A proline in a surface loop marks this site on N-(5'-phosphoribosyl)anthranilate isomerase from Aminomonas paucivorans, an enzyme of tryptophan biosynthesis. Its nonpolar ring lies near a second proline and a pair of arginines, with acidic residues close by.

The target sequence is: MTRVKVCGLTRREDALLAAELGADALGFLLAPSPRRVSLGTVEALVRDLPPRALRVGVVVDPTPEEREEIRASGLFDVLQFHGREAPEDLSVPGLRAWKALAVRGPADLDRLEAYGNADAFVLDGGTPGRGGTGIPFDWSLLRGRPSPRPFLLAGGLGPENLRVALERVRPWGVDLNSGVESAPGIKDGEKLRRAFAAVRDFDARQDEMRREQTERRERGEAS

The starting binder, a helical miniprotein of 65 residues, is: MSERFDRMSPRELEREVMRLAARLANDPAKIESIFARAFRDRQENPGMSRRERLRRLAEALEAAL

The two are predicted to dock like this:
Amino acid sequence: MTRVKVCGLTRREDALLAAELGADALGFLLAPSPRRVSLGTVEALVRDLPPRALRVGVVVDPTPEEREEIRASGLFDVLQFHGREAPEDLSVPGLRAWKALAVRGPADLDRLEAYGNADAFVLDGGTPGRGGTGIPFDWSLLRGRPSPRPFLLAGGLGPENLRVALERVRPWGVDLNSGVESAPGIKDGEKLRRAFAAVRDFDARQDEMRREQTERRERGEAS
Amino acid sequence: MSERFDRMSPRELEREVMRLAARLANDPAKIESIFARAFRDRQENPGMSRRERLRRLAEALEAAL
Repeated sequence: MTRVKVCGLTRREDALLAAELGADALGFLLAPSPRRVSLGTVEALVRDLPPRALRVGVVVDPTPEEREEIRASGLFDVLQFHGREAPEDLSVPGLRAWKALAVRGPADLDRLEAYGNADAFVLDGGTPGRGGTGIPFDWSLLRGRPSPRPFLLAGGLGPENLRVALERVRPWGVDLNSGVESAPGIKDGEKLRRAFAAVRDFDARQDEMRREQTERRERGEAS
Repeated sequence: MSERFDRMSPRELEREVMRLAARLANDPAKIESIFARAFRDRQENPGMSRRERLRRLAEALEAAL
């Protein structure tokens, strides 16, 4: 079952819709960005949501004081580190750590080897300023390269490219942000529904194909 | 006019960045572009401090007003 994260949430209705669609994680940007929210805003956004989804705080090079402030808030299950943090800086008591990297080439993927203490990776396109939607990074960079941890594929993913992304990459999950928006920080409900449907359809096809492949092998062994 | 930003702490700069971005709320594509370029500049300049990144971002947002 492919995991789905919805990131860059700034509105209650968008967080609620993502939860209702079955998001496995909800992401909130705490570092300066067009989608930044305060801790007080996160509290309001997650109030009385079903507790299924992991709550992910997205940070960039946080200070020790900022990491403690976020931990003490009690609002998050995961911190996602998107800066140039040293591996030892990912350790925050009571929180899982996800390490995000912008992928432009093989050298970026080499740096992941230092982050064996991360619980998962988030691999994003490294082409800022290109508008994001429908322009993900070159997924062929992942070919033949096993990841030491589960990873989410990110970077302009939405209804128009999710099927191809899932077929080529087979990630642990997908991270939906700009590719399901009408404006920065404003999710598009139609795009969200279509994106979730694309992931569900892919998973159903994979289950059907595995069942059919198992049946053929069992028949072939009997012949 | 970067002089006032030079006197701000990293936390003050962060607040100022978000204040300036709010004043550009009528042009979200420009805001997105400015933040995206700031992240690219950080990646291309590995010695750049968090403070310097925030200062440059504040200057870019202010210039866009």

All structures and effects described here come from computer prediction, not measurement.

The proline is target Pro32. Binder Glu14, Met18 and Phe35 gather around it, and binder Ile31 rests against target Pro34. Salt bridges surround this patch, joining binder Arg11, Glu14, Glu32, Arg42 and Arg50 to target Glu69, Arg36, Arg35, Asp61 and Glu66, respectively. Every replacement below is in the binder, and each variant is compared with the current lead, which is initially the starting design.

Glu32Gln changes a residue in the binder's third helix that forms a salt bridge with target Arg35. This variant is predicted to be affinity-lowering. The modelled complex is too uncertain to read new contacts from. Glutamine has nearly the shape of glutamate but no charge, so the likely cost is the lost attraction to the arginine.

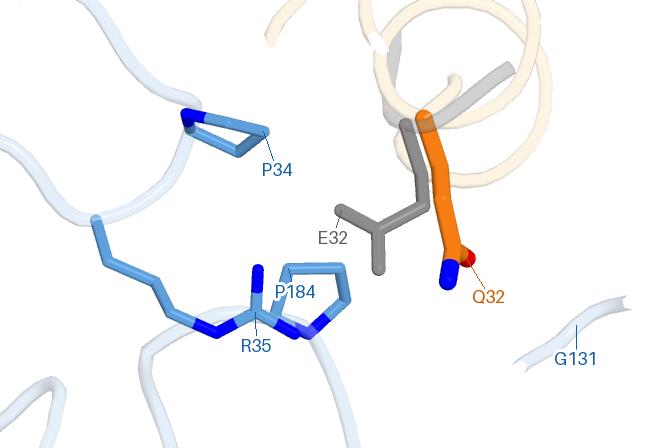
Glu32Gln, laid onto the earlier design's pose near target Pro34, Arg35 and Pro184, with the old side chain gray, the new one orange and target residues blue. Dashes in these pictures mark polar contacts in a single prediction; the text goes by what most predictions agree on, which may be fewer bonds.

Glu14Gln makes the same substitution in the second helix, where the glutamate lies against target Pro32 and pairs with target Arg36, but also sits near the like charge of target Glu66. For this binder, the replacement is expected to hinder binding. No reliable placement emerges. Any relief from repulsion by Glu66 apparently fails to repay what the negative charge provides.

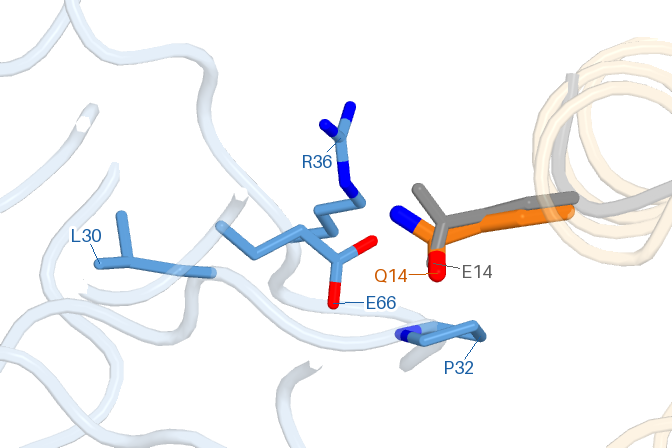
Glu14Gln beside target Pro32, Arg36 and Glu66.

Val17Ser and Met18His come together. Binder Val17 only grazes target Pro32, while binder Met18 presses against both that proline and target Arg36. With the pair, the binder is predicted to hold the target more loosely. Its position on the target is uncertain. Both replacements put polar groups beside a nonpolar ring, and serine also favors helices only weakly, but their effects cannot be separated.

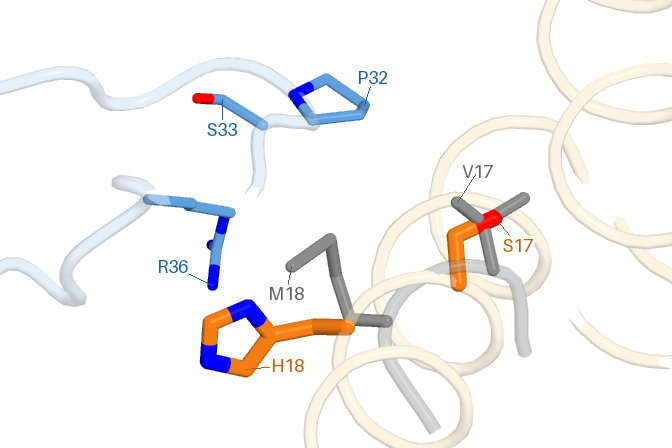
Val17Ser and Met18His near target Pro32, Ser33 and Arg36.

Phe35Met replaces a ring in the third helix that lies across target Pro32, Ser33 and Pro34. The variant is computed to be affinity-lowering, and it yields no dependable model of the complex. Aromatic faces stack well on prolines, and methionine, although hydrophobic, probably cannot supply the same flat, rigid surface.

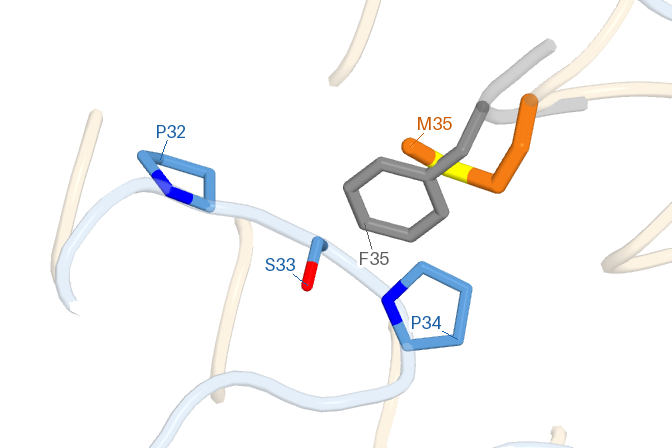
Phe35Met, laid onto the earlier design's pose at target Pro32, Ser33 and Pro34.

Glu32Val returns to the binder's salt-bridge partner for target Arg35. This replacement is predicted to hinder binding, and the binder's placement is again unclear. Polar glutamine and nonpolar valine share the absence of a negative charge, which strengthens the inference that this position needs one.

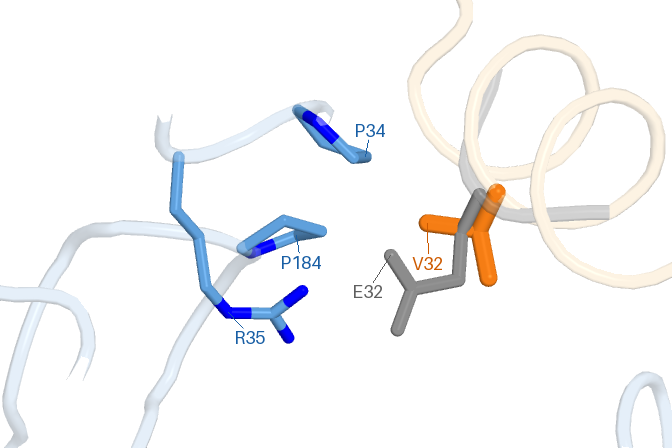
Glu32Val, laid onto the earlier design's pose near target Pro34, Arg35 and Pro184.

Phe35Tyr adds a hydroxyl to the ring covering target Pro32 through Pro34. The modelled binding is looser than that of the current lead, with no trustworthy contacts to inspect. An aromatic ring alone is evidently not enough: the hydroxyl may crowd the site or be buried without a partner. Together with the methionine result, this suggests a close fit to phenylalanine.

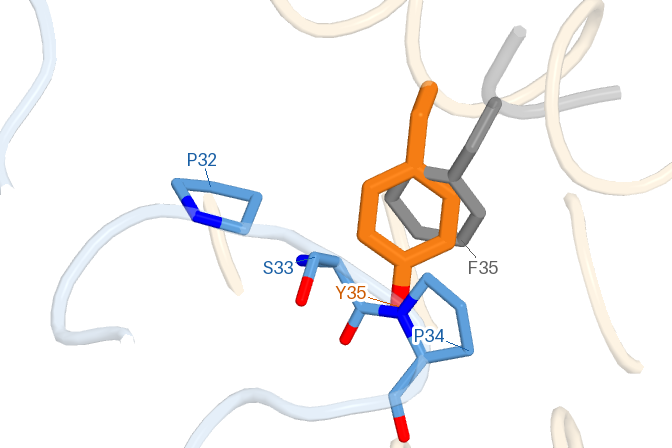
Phe35Tyr at target Pro32, Ser33 and Pro34.

Arg53Tyr alters a residue in the fourth helix that only brushes target Val60 and Asp61. The variant is predicted to be strongly affinity-enhancing, and it becomes the current lead. Tyr53 itself makes just a glancing contact with target Pro32, but binder Phe39 now settles against target Val60. The tyrosine may help seat the neighboring helix, although its direct contacts do not explain so large a gain.

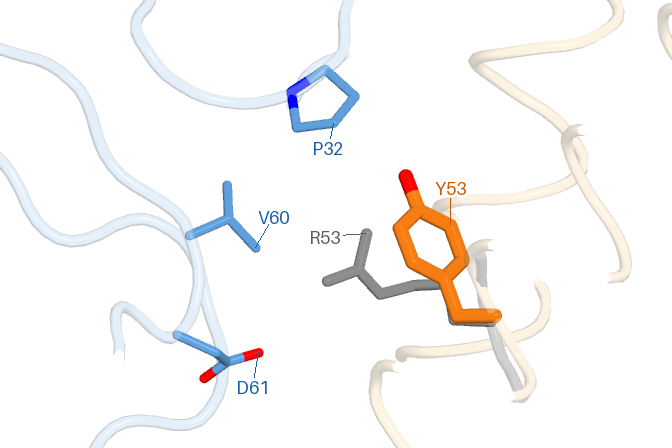
Arg53Tyr near target Pro32, Val60 and Asp61.

Gln43Met changes a residue late in the third helix that leans on target Arg84. For this binder, it is expected to be roughly binding-neutral and is not kept. Methionine keeps that contact and also reaches target Gly83. Either side chain can lie along an arginine's hydrocarbon stem, and the added surface seems to count for little here.

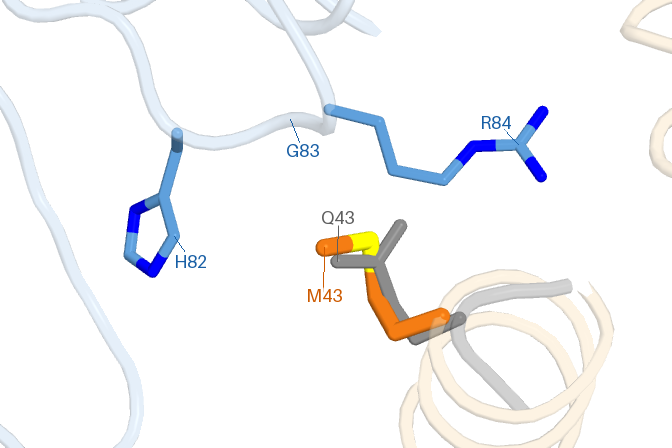
Gln43Met beside target His82, Gly83 and Arg84.

Glu14Lys reverses the charge of the residue that touches target Pro32, pairs with target Arg36 and sits near target Glu66. The binder is predicted to attach more loosely. Lysine keeps the proline contact and bridges to Glu66, but the Arg36 pairing disappears, as does the bridge from binder Arg11 to target Glu69. The new pair seemingly does not cover those losses. As with glutamine, glutamate appears to be the better match for this mixed-charge spot.

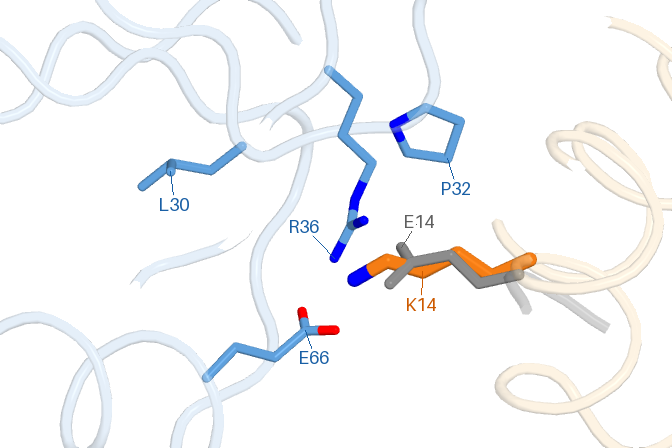
Glu14Lys among target Pro32, Arg36 and Glu66.

Arg42Tyr replaces a residue in the third helix that rests on target Asp61 and forms a salt bridge with it. The binder's arginine also has a backbone hydrogen bond to target Arg84, whose positive charge is close to its own. The variant is computed to be strongly affinity-enhancing and takes over as the current lead. Tyrosine hydrogen-bonds to Asp61, lies against both target residues and keeps the backbone bond. Binder Arg50 gains a hydrogen bond to the Asp61 backbone, while binder Glu14 loses its bridge to target Arg36. A neutral ring with a polar tip probably satisfies the aspartate without repelling the adjacent arginine.

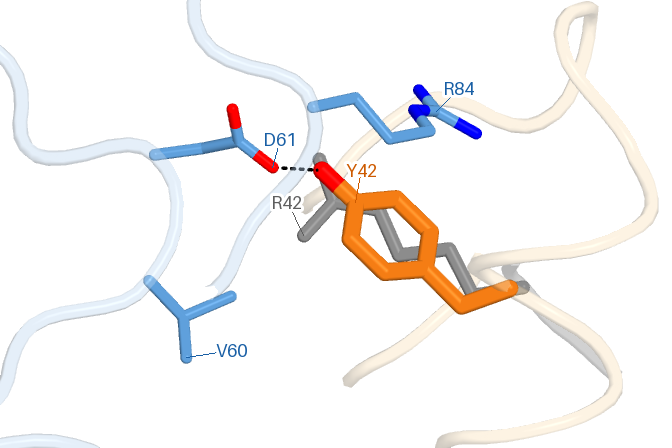
Arg42Tyr with target Val60, Asp61 and Arg84.

Tyr42Leu removes that ring, which engages both target Asp61 and Arg84. This replacement is predicted to hinder binding, so tyrosine stays. Leucine touches only Arg84, and a new backbone hydrogen bond from binder Pro46 to that residue does not make up the difference. Leucine is also uncharged, so tyrosine's advantage probably includes its reach and its hydrogen bond to Asp61.

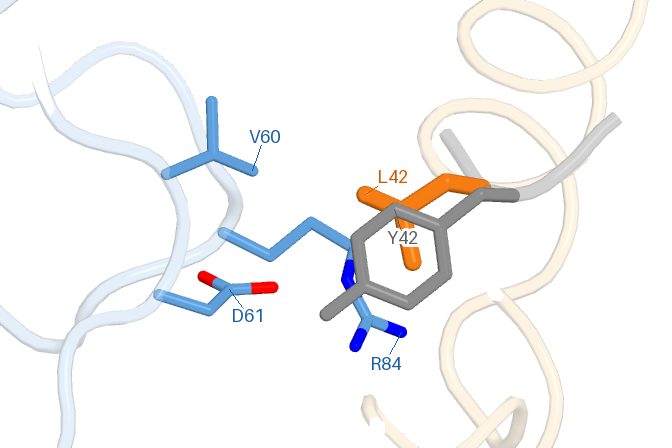
Tyr42Leu with target Val60, Asp61 and Arg84.

Ser33Tyr enlarges a residue in the third helix that has only fleeting contact with target Gly131. The variant is expected to bind about as well as the current lead and is set aside. The tyrosine finds no lasting partner on the target, which likely explains why its extra surface adds nothing.

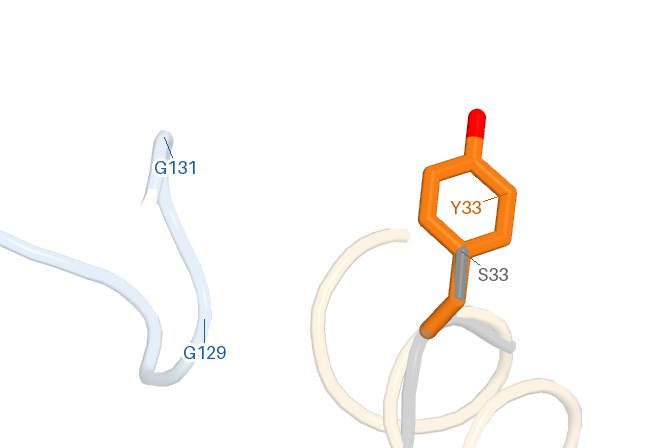
Ser33Tyr near target Gly129 and Gly131.

Phe39Leu shrinks a side chain that rests on target Val60 and His82. The variant is predicted to be affinity-preserving, and phenylalanine remains. Leucine keeps Val60 but loses His82. Elsewhere, binder Tyr42 reaches target Val60 and binder Glu44 meets target Arg104, while binder Met18 slips off target Pro32. These shifts may offset one another, letting a smaller hydrophobic residue serve.

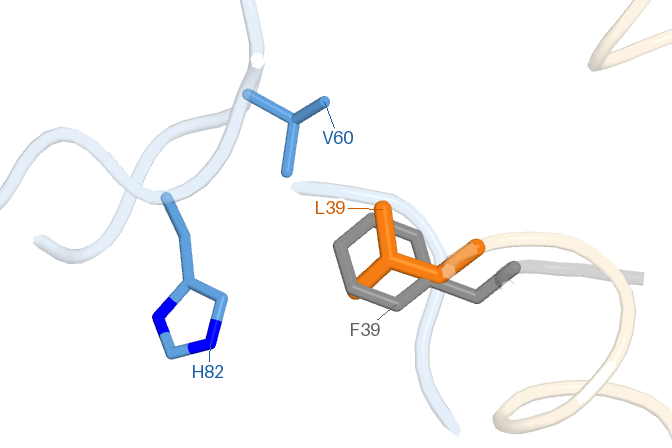
Phe39Leu beside target Val60 and His82.

Gln43Ser shortens a residue that, in the current lead, hydrogen-bonds to the backbone of target His82. For this binder, the replacement is computed to be about binding-neutral and is not adopted. Serine loses the bond and only skims target Arg84. The bond may be worth little because water can satisfy the same groups.

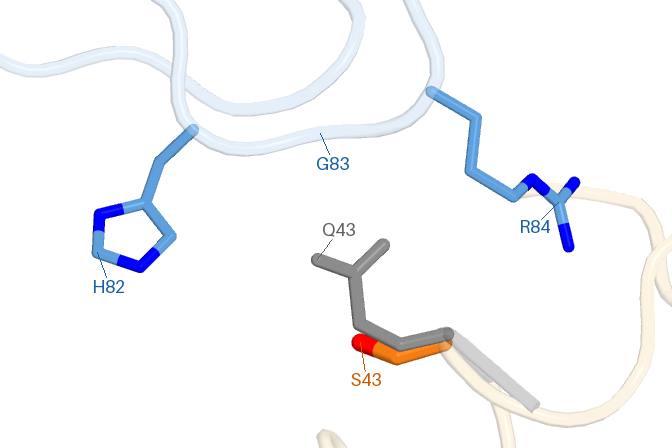
Gln43Ser near target His82, Gly83 and Arg84.

Val17Thr puts a hydroxyl on the residue that grazes target Pro32. The variant is predicted to bind much like the current lead, which stays unchanged. Threonine makes the same light contact, although binder Met18 loses its hold on the proline. Threonine's valine-like shape probably accounts for the tolerance. This casts some suspicion on Met18His in the earlier pair, but threonine is not serine, so the question remains open.

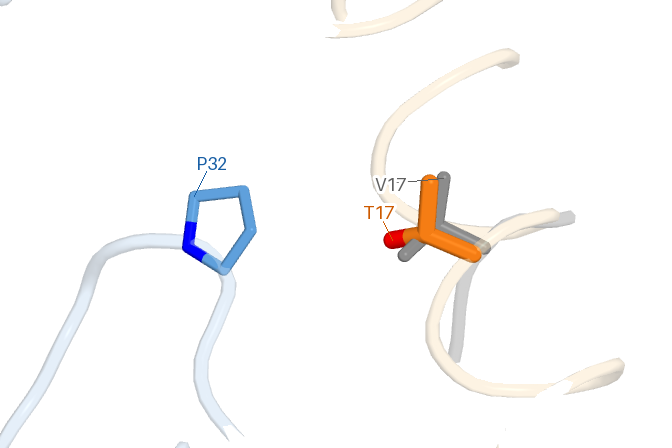
Val17Thr beside target Pro32.

Gln43Met and Leu54Tyr are made together. Binder Gln43 hydrogen-bonds to the backbone of target His82, and binder Leu54, in the fourth helix, lies against target Pro32. The variant is predicted to be affinity-enhancing and becomes the current lead. Met43 rests on target Gly83 and Arg84, and Tyr54 keeps the proline contact. Binder Glu14 regains its bridge to target Arg36, and binder Arg50 adds a hydrogen bond to the backbone of target Val60. A broader ring against the proline is a plausible cause, since Gln43Met alone made little difference. That comparison preceded Arg42Tyr, however, and Leu54Tyr is never tested alone, so the gain belongs to the pair.

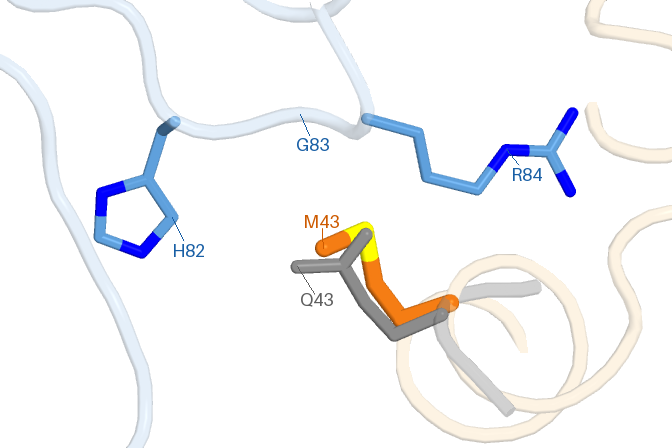
Gln43Met, one of this variant's two replacements, beside target His82, Gly83 and Arg84.

This last lead is the best design overall. It carries Arg42Tyr, Gln43Met, Arg53Tyr and Leu54Tyr, has a confidently modelled interface, and is predicted to bind far better than the starting design.

Its sequence is: MSERFDRMSPRELEREVMRLAARLANDPAKIESIFARAFRDYMENPGMSRREYYRRLAEALEAAL

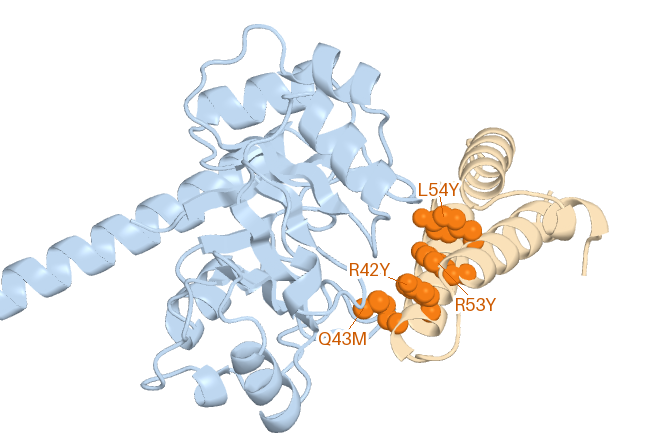
The whole final complex, with the target pale blue, the binder pale orange and the side chains that differ from the start as orange spheres.

The predictions favor a binder that covers the target's Pro32 to Pro34 loop with closely fitted, largely nonpolar side chains. That means phenylalanine at binder position 35, supported in the final model by Met18, Ile31 and Tyr54. They favor glutamates at binder positions 32 and 14, facing target Arg35 and Arg36. At position 42 they favor tyrosine, which can hydrogen-bond to target Asp61 while lying against target Arg84. Tyrosine is also preferred to arginine at position 53, perhaps indirectly. Binder Arg11 and Arg50 complement target Glu69 and Glu66 throughout the start and final models, though neither is tested by replacement.

Binder positions 17, 33, 39 and 43 tolerate the single replacements tried, with no clear predicted gain. The changes to avoid, according to these models, are removing the negative charge at 14 or 32, putting methionine or tyrosine at 35, shortening Tyr42 to leucine, and placing serine and histidine together at 17 and 18 beside the target's proline.